# Fitting a minibinder to a Pseudomonas type III secretion effector

The site on this Pseudomonas type III secretion effector protein posed a mixed chemical problem. A loop with two glycines and two aromatic side chains lay beside helices bearing both hydrophobic and charged groups. A binder had to cover the greasy surfaces without stranding polar atoms away from water or a partner.

Target sequence: MLKDNFNAFRAPGTSHVTQQSLQDMADRRLTGNEDRDQNILLARELLRRPEVLQAFDRSGGTGNLDGRITRKDLDAVLSSDNPLKYQSDKQIAEQMLKDFNALKGGFWKSSININDLHRMAALPLTGNPRQDSLIQLAREVTQRSSLLTQMDNFASQDNDGKIVKDALRWLSR

Starting minibinder: SEEERQKNLAFVRRLQRETKDPEKARKAKAVEAQILAFRGTNPILNQLKLHEQLAEIFGEEAFDQ

Computed backbone of the complex, before any changes:
């Protein structure tokens, strides 16, 4: 839907969609003509679903919300099979906190190793629902570079490649 | 790695010693045998399997500190 009508929602003079250009479309008065009104109704629906807009707004795996939805970002989200793609950064941190002991990779460890997350993300799905949920979580968080950097920098400011439990508590508050 | 295997063994053996439930101790001993016999090439999936087995036996709280 949005992919097919992307140009109708672009901010004037740009190649991208913004929250303001969606709001401008959503604010238009319905005419009673179905073809004219479908873009208005779509804009209104997207503005009711901020988790969908945030998924489209994440640029190139950085995880930053810059307020600009490019066609490339839209295509990447629509082609993703990861069920977590519409979860907020807070929801991802909440899930990582719930799965902390599984993600840390060793019973003696007290932090998640970011290299282990990348290795887990590279695994093929196994068909085991528990393992596959962890693989998909690792895949999604490692694609959100800004969120991952915030997790890494919480304890030490050194980008030491470790995510402590308190980082996840803070990000999920 | 052998170091990681020894750390897994130490954890499972501690849970065996601490539990008062003989069925949990028996199930943990089976997990210990799996750790001793492991020769696979995927240590990440092996560790997830061990975690799942021990969580089923002792609950997720067993890993909290």
């Amino acid at each position: 839907m949005l992919k097919d009508n992307f140009n109708a929602f672009r901010a004037p003079g740009t190649s991208h969609v913004t929250q303001q250009s969606l709001q401008d479309m959503a604010d238009r008065r319905l005419t009673g003509n179905e073809d004219r009104d479908q873009n208005i109704l779509l804009a209104r629906e997207l503005l009711r679903r901020p988790e969908v807009l945030q998924a489209f707004d994440r640029s190139g795996g950085t995880g930053n919300l810059d307020g600009r939805i490019t066609r490339k970002d839209l295509d990447a989200v629509l082609s993703s099979d990861n069920p977590l793609k519409y979860q907020s950064d807070k929801q991802i941190a909440e899930q990582m906190l719930k799965d902390f002991n599984a993600l840390k990779g060793g019973f003696w460890k007290s932090s998640i190793n970011i290299n282990d997350l990348h290795r887990m993300a590279a695994l093929p799905l196994t068909g085991n629902p528990r393992q596959d949920s962890l693989i998909q979580l690792a895949r999604e968080v490692t694609q959100r570079s800004s969120l991952l950097t915030q997790m890494d920098n919480f304890a030490s400011q050194d980008n030491d490649g470790k995510i402590v439990k308190d980082a996840l508590r803070w990000l999920s508050r | 790695s052998e170091e990681e295997r020894q750390k897994n063994l130490a954890f499972v053996r501690r849970l065996q010693r601490e539990t008062k439930d003989p069925e949990k101790a028996r199930k943990a001993k089976a997990v210990e045998a799996q750790i001793l016999a492991f020769r696979g090439t995927n240590p990440i999936l092996n560790q997830l399997k061990l975690h799942e087995q021990l969580a089923e036996i002792f609950g997720e709280e067993a890993f909290d500190q």

All structures and outcomes here were computed, and none was confirmed by experiment. The binder had 65 residues, so every residue numbered above 100 belongs to the target.

Initially, binder helix 1 lay against the target loop at Phe107 and Trp108. Helix 3 stretched from that loop to the target's Met120, Leu123 and Leu134, while the binder's tail reached Asn101 and Lys165. A script made each design by editing the running best.

## Design 1: Q47Y+L50Q

In helix 3, Gln47 rested on the target's Gly105 and Leu50 on Phe107. With tyrosine and glutamine in their places, predicted binding was improved, and this design became the running best.

Tyr47 hydrogen-bonded to the Asn101 backbone and spread across Ala102, Gly105, Gly106 and Phe107, whereas Gln50 only grazed Phe107. In helix 1, Glu4 gained a salt bridge to Lys109, Asn8 bonded to the Phe107 backbone, and Val12 met Phe107. Glycines leave backbone accessible to a flat ring, so tyrosine was the likelier contributor, although neither edit was tested alone.

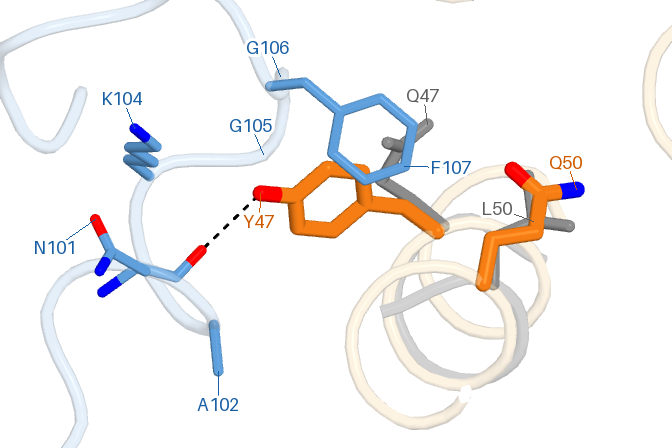
Q47Y+L50Q near Asn101, Gly105 and Phe107, with old side chains gray, new ones orange and target residues blue. The close-ups each come from a single predicted structure, whose polar contacts are dashed; only those that persist from model to model count as bonds in the text.

## Design 2: I44A+L45Y+Y47L+L48I

Alongside Tyr47 on the target loop, Ile44 touched Arg119, Met120 and Leu123; Leu45 touched Leu123 and Thr126; and Leu48 touched Ala102, Met120 and Leu134. The predicted effect of replacing all four was strongly negative. No reliable binding arrangement emerged. The face remained largely hydrophobic, suggesting that shape mattered as well as greasiness.

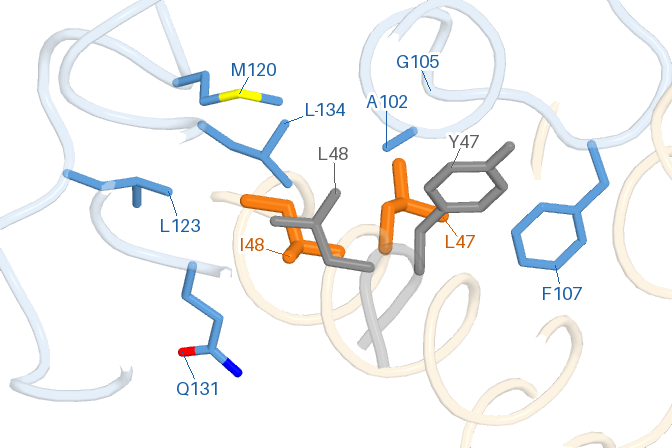
Y47L+L48I beside the target's Ala102, Phe107, Met120 and Leu134.

## Design 3: N8L+L54S

Asn8 bonded to the Phe107 backbone and touched Trp108, while Leu54 leaned on Phe107 from helix 3. These edits were predicted to impair binding severely, and the binder's placement became uncertain. Leucine's side chain cannot hydrogen-bond and serine offers little nonpolar surface, so either could have been responsible.

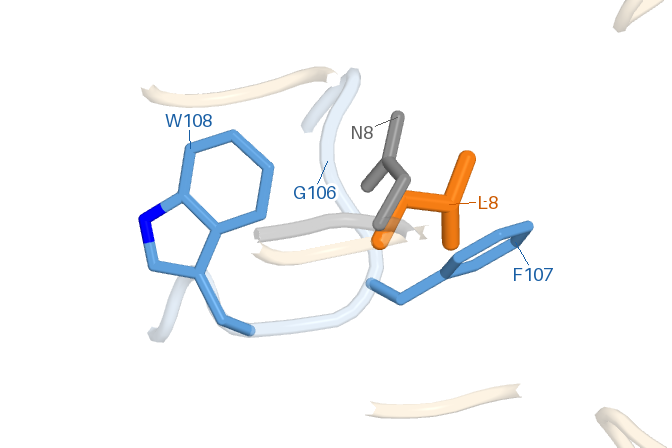
N8L overlaid on the earlier pose, by the target's Phe107 and Trp108.

## Design 4: N8Y+L48V+E60N+F63T

Asn8 held the target loop and Leu48 the hydrophobic patch around Met120. In the tail, Glu60 hydrogen-bonded to Asn101, and Phe63 covered Asn101 and Phe107 while its backbone bonded to Lys104. Predicted binding was greatly reduced. With three regions disturbed and no trustworthy pose, the cause could not be localized.

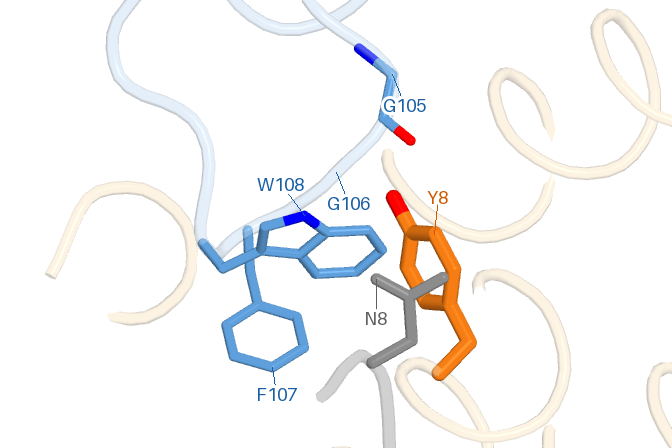
N8Y next to the target loop from Gly105 to Trp108.

## Design 5: I44W+Y47V+L54Q+E60I

Ile44 sat against Met120 and its neighbors, Leu54 against Phe107, and both Tyr47 and Glu60 bonded to Asn101. The combination was predicted to be highly deleterious, leaving the complex poorly defined. Valine and isoleucine lack hydrogen-bonding side chains, which may have cost Asn101 both partners.

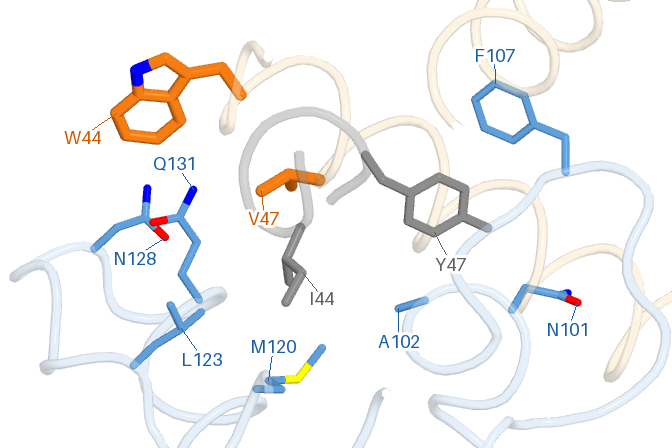
I44W+Y47V overlaid on the earlier pose, near the target's Asn101, Phe107 and Met120.

## Design 6: N8Q+Q50L+Q53E+I57A

Asn8 bonded to the Phe107 backbone, Gln50 skimmed Phe107, and Gln53 and Ile57 in helix 3 made no lasting target contact. The predicted effect was positive, and all four edits were carried forward.

Gln8, an amide one carbon longer, kept the hydrogen bond and the packing on Phe107 and Trp108. Leu50 remained marginal, and Glu53 and Ala57 stayed off the target. Glu60 traded packing on Asn101 for a hydrogen bond through its own backbone. These small shifts did not clearly explain the gain.

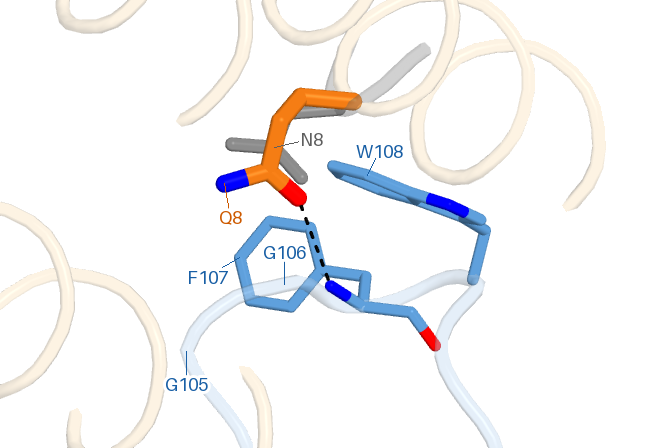
N8Q alongside the target's Gly106, Phe107 and Trp108.

## Design 7: F11Q+F63D

Phe11 in helix 1 and Phe63 in the tail both lay against the target's Phe107. Making them polar sharply reduced predicted binding, and no dependable pose remained. Glutamine and especially aspartate are costly to remove from water, so they probably made poor neighbors for that ring.

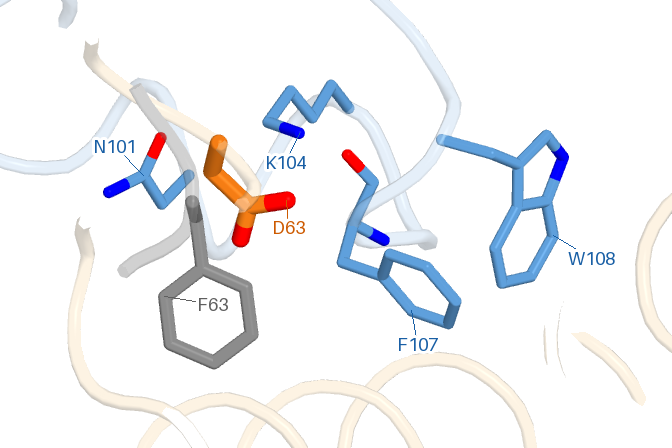
F63D among the target's Asn101, Lys104 and Phe107.

## Design 8: F11L+Y47S

Phe11 touched Phe107, and Tyr47 spanned the target from Asn101 to Phe107. Shrinking both was predicted to impair binding greatly. The new contacts could not be established, but serine was presumably too short to reproduce tyrosine's packing and hydrogen bond, and leucine may have added to the loss.

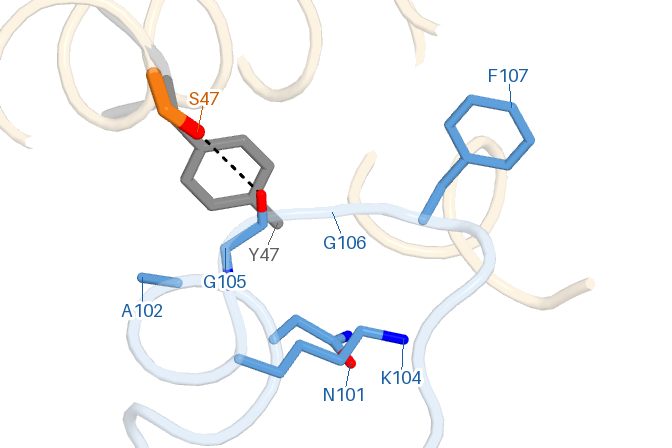
Y47S facing the target's Asn101, Gly105 and Phe107.

## Design 9: Y47E+E60D

Tyr47 and Glu60 each hydrogen-bonded to Asn101. After these edits, predicted binding was reduced. Asp60 preserved its bonds, while Glu47 touched Gly105 and bonded to the Gly106 backbone but gave up Asn101, Ala102 and Phe107. New contacts from Glu52 to Arg130 and Gln65 to Trp108 apparently could not compensate for the missing ring.

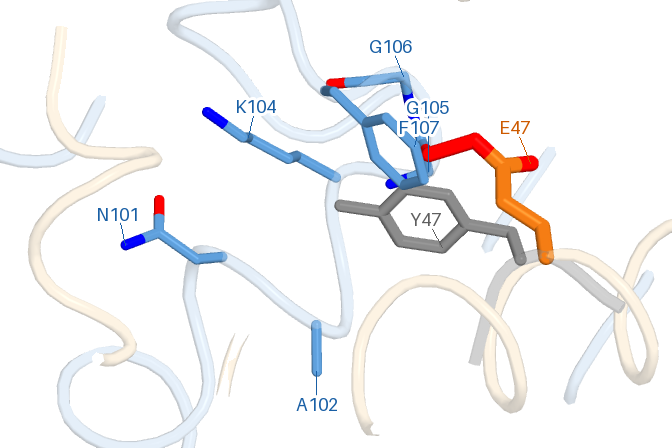
Y47E with the target's Asn101, Gly105 and Gly106.

## Design 10: L54V+D64E

Leu54 contacted Phe107, and the tail's Asp64 formed a salt bridge with Lys165. This pair was predicted to be deleterious. Val54 and Glu64 kept the same partners, so the contacts offered no explanation, though altered side-chain lengths might have worsened the fit.

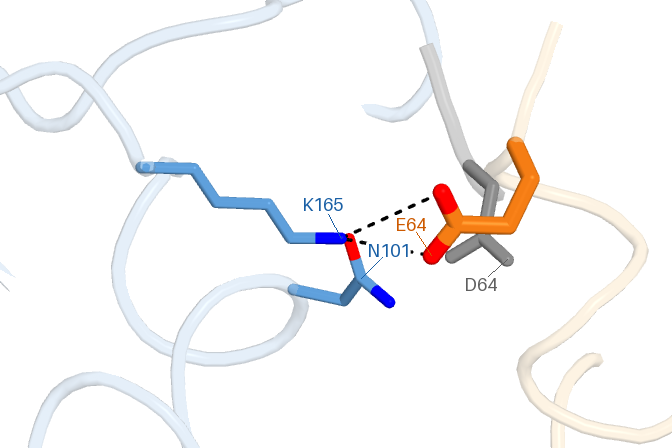
D64E near the target's Asn101 and Lys165.

## Design 11: L36I+L48F

Leu36 in helix 2 had no stable target contact, while Leu48 touched Ala102, Met120 and Leu134. The edits were predicted to be beneficial, giving a new running best.

Phe48 kept Met120 and Leu134 and exchanged Ala102 for Gln131, and Glu52 gained a salt bridge with Arg130. Ile36 stayed away from the interface. Aromatic rings pack well against methionine, so phenylalanine plausibly filled this patch better, although its effect was not isolated.

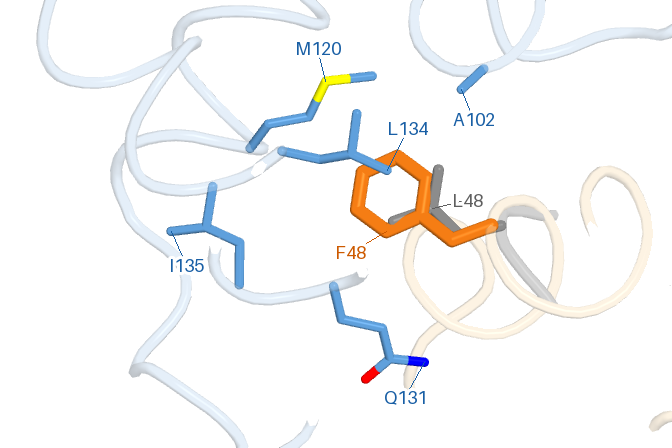
L48F against the target's Met120, Gln131 and Leu134.

## Design 12: Y47Q+D64S

Tyr47 covered the target loop, and Asp64 paired with Lys165. Restoring the original glutamine while introducing serine had a strongly negative predicted effect. Gln47 reached only Gly105, and Ser64 had no steady partner. Losing ring packing, a hydrogen bond and a salt bridge together probably accounted for the drop.

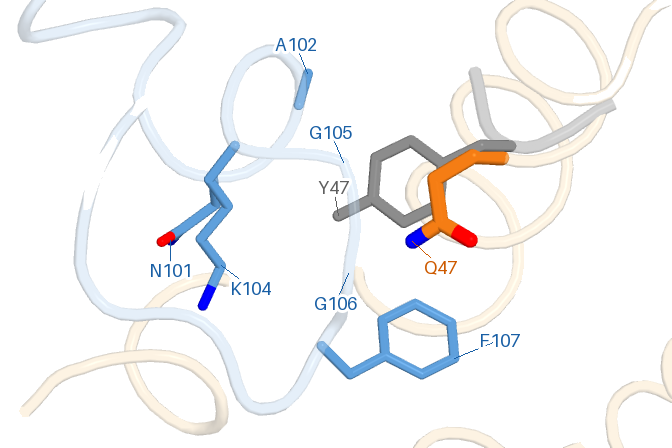
Y47Q beside the target's Asn101, Ala102 and Gly105.

## Design 13: Q8W+V12I+Y47G+H51F

Gln8, Val12 and Tyr47 all met Phe107, while His51 in helix 3 rested on Asn101 and Ala102. Predicted binding was much reduced, and the binder found no convincing position. Glycine removes the side chain and tends to destabilize helices, while the three larger residues may have crowded the site.

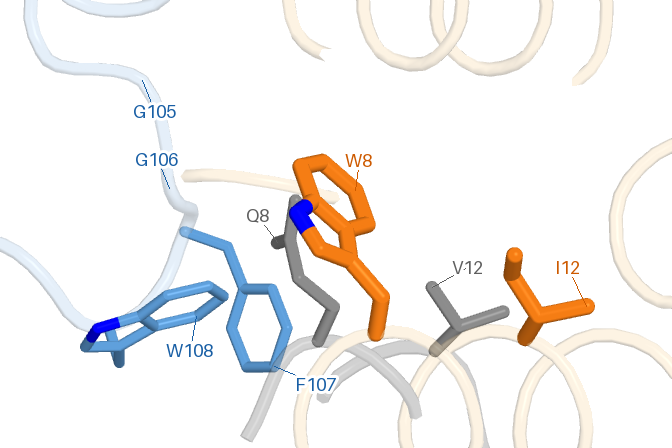
Q8W+V12I by the target's Phe107 and Trp108.

## Design 14: F11L+P43E+L45R+F63L

Phe11 and Phe63 touched Phe107, Leu45 touched Leu123 and Thr126, and Pro43 began helix 3 without a steady target contact. The set was predicted to be severely deleterious, with no credible pose. Leucines may have covered Phe107 less fully than rings, and arginine put charge where a nonpolar contact had been.

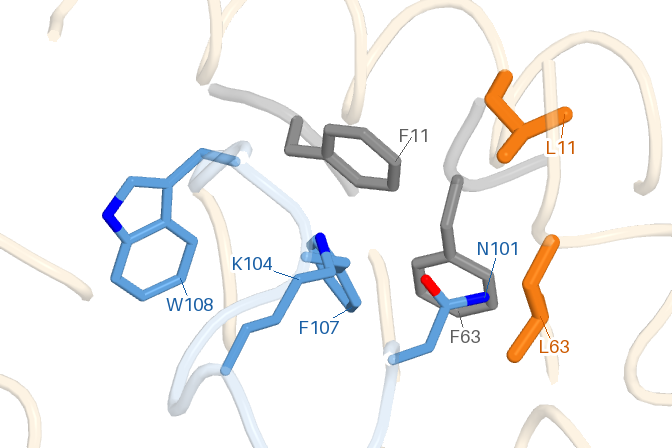
F11L+F63L around the target's Asn101, Phe107 and Trp108.

## Design 15: N42H+L45M+L54G+E60D

Asn42, in the loop before helix 3, brushed Leu123, which Leu45 also contacted. Leu54 met Phe107, and Glu60 bonded to Asn101. These edits were predicted to impair binding markedly and left the interface unresolved. A glycine within helix 3 was a plausible culprit, but the other edits could not be excluded.

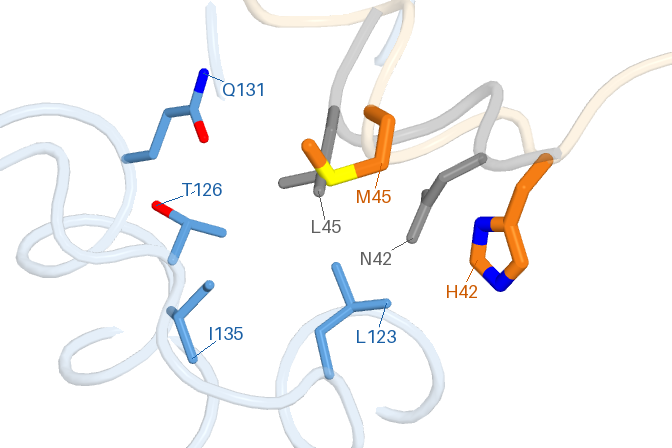
N42H+L45M near the target's Leu123 and Thr126.

## Design 16: L45Y+E52M

Leu45 lay on Leu123 and Thr126, and Glu52, further along helix 3, paired with Arg130. Here predicted binding was greatly reduced. Tyr45 retained both partners, but neighboring Ile44 lost Leu123 and met Asp116. Met52 touched Arg130 and Gln131 without offering a charge. The lost salt bridge, displacement by the bulkier tyrosine, or both could have been responsible.

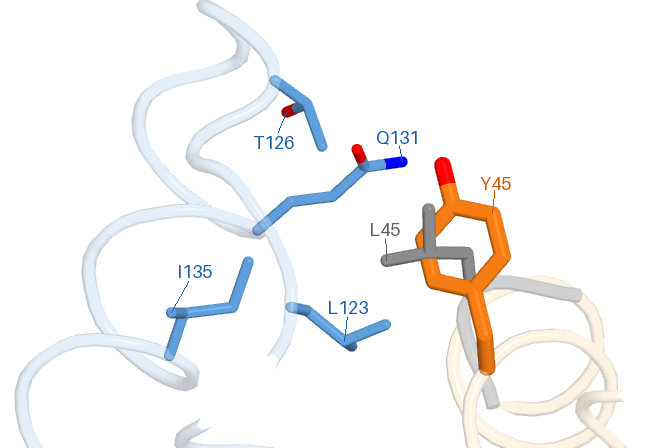
L45Y with the target's Leu123, Thr126 and Gln131.

## Design 17: L50Y+F63Y

Leu50 scarcely reached Phe107, whereas Phe63 rested on both Phe107 and Asn101. The predicted effect of two tyrosines was negative. Tyr50 now packed against Phe107 and Tyr63 added Lys104, but Val31 in helix 2 lost Phe107, and Glu60 lost its backbone bond to Asn101. The added bulk seemingly displaced existing interactions.

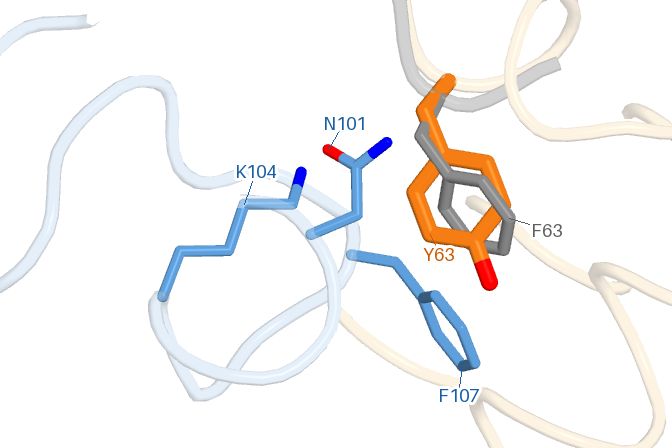
F63Y next to the target's Asn101, Lys104 and Phe107.

## Design 18: Q8K+F48V+E52K+F63Y

Gln8 and Phe63 contacted Phe107, Phe48 occupied the Met120 patch, and Glu52 paired with Arg130. Together, the edits were predicted to be strongly deleterious. No pose could be trusted, but lysine may have repelled Arg130, and valine may have left the patch underfilled.

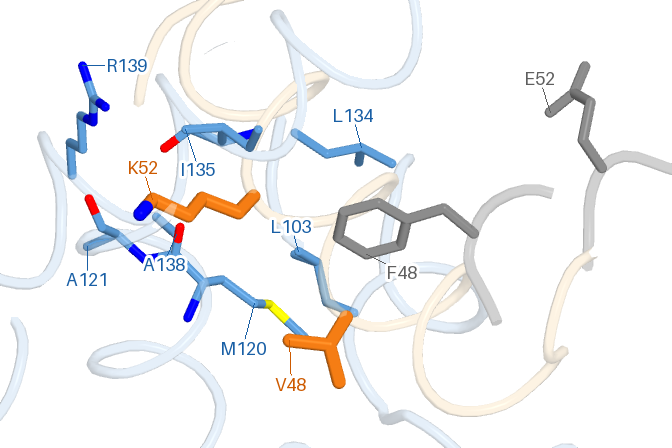
F48V+E52K overlaid on the earlier pose, near the target's Met120, Leu134 and Ile135.

## Design 19: I35F+L50N

Ile35 in helix 2 and Leu50 both sat at the fringe of Phe107. Replacing them reduced predicted binding. Phe35 engaged Phe107 while Asn50 stayed peripheral, but Val31 lost Phe107, Ile44 swapped Leu123 for Asp116, and Leu45 swapped Thr126 for Gln131. As in design 17, an extra ring near Phe107 may have disturbed the surrounding fit.

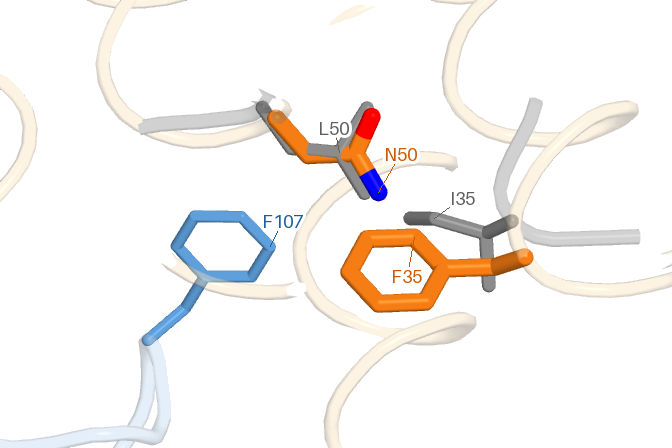
I35F+L50N beside the target's Phe107.

## The final design and what the target wants

The overall best was design 11: SEEERQKQLAFVRRLQRETKDPEKARKAKAVEAQIIAFRGTNPILNYFKLHEELAEAFGEEAFDQ

It differed from the start by N8Q+L36I+Q47Y+L48F+Q53E+I57A, position 50 having returned to leucine. Its predicted binding was greatly improved over the start, and its interface was modelled with confidence.

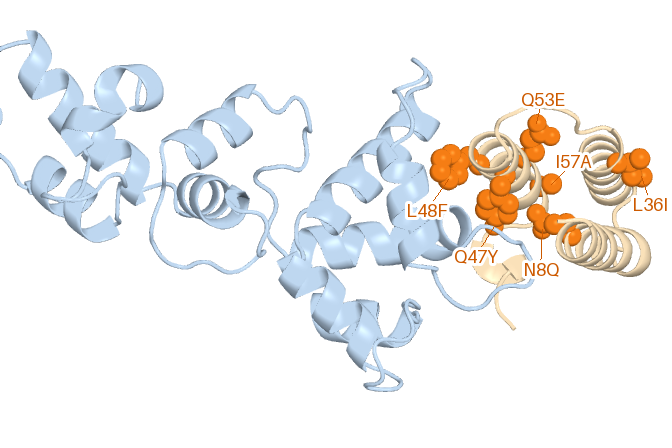
The final complex, with the target pale blue, the binder pale orange and side chains that differ from the start as orange spheres.

Because every design combined edits, the preferences at single positions remained inferences. The predictions favored a nonpolar enclosure for the target's Phe107, built from binder Phe11, Val12, Val31, Leu54 and Phe63, with an amide at position 8 bonding to the loop backbone. They favored tyrosine at 47 to cover the glycines and bond to Asn101, and phenylalanine at 48 beside aliphatic Ile44 and Leu45 on the helical patch. Around these, the favored design kept His51 and Glu60 against Asn101, and acidic residues at 4, 52 and 64 opposite Lys109, Arg130 and Lys165.

The predictions disfavored designs that replaced Tyr47, shrank the main hydrophobic contacts or made them polar, removed salt bridges, put glycine into helix 3, or crowded additional rings around Phe107.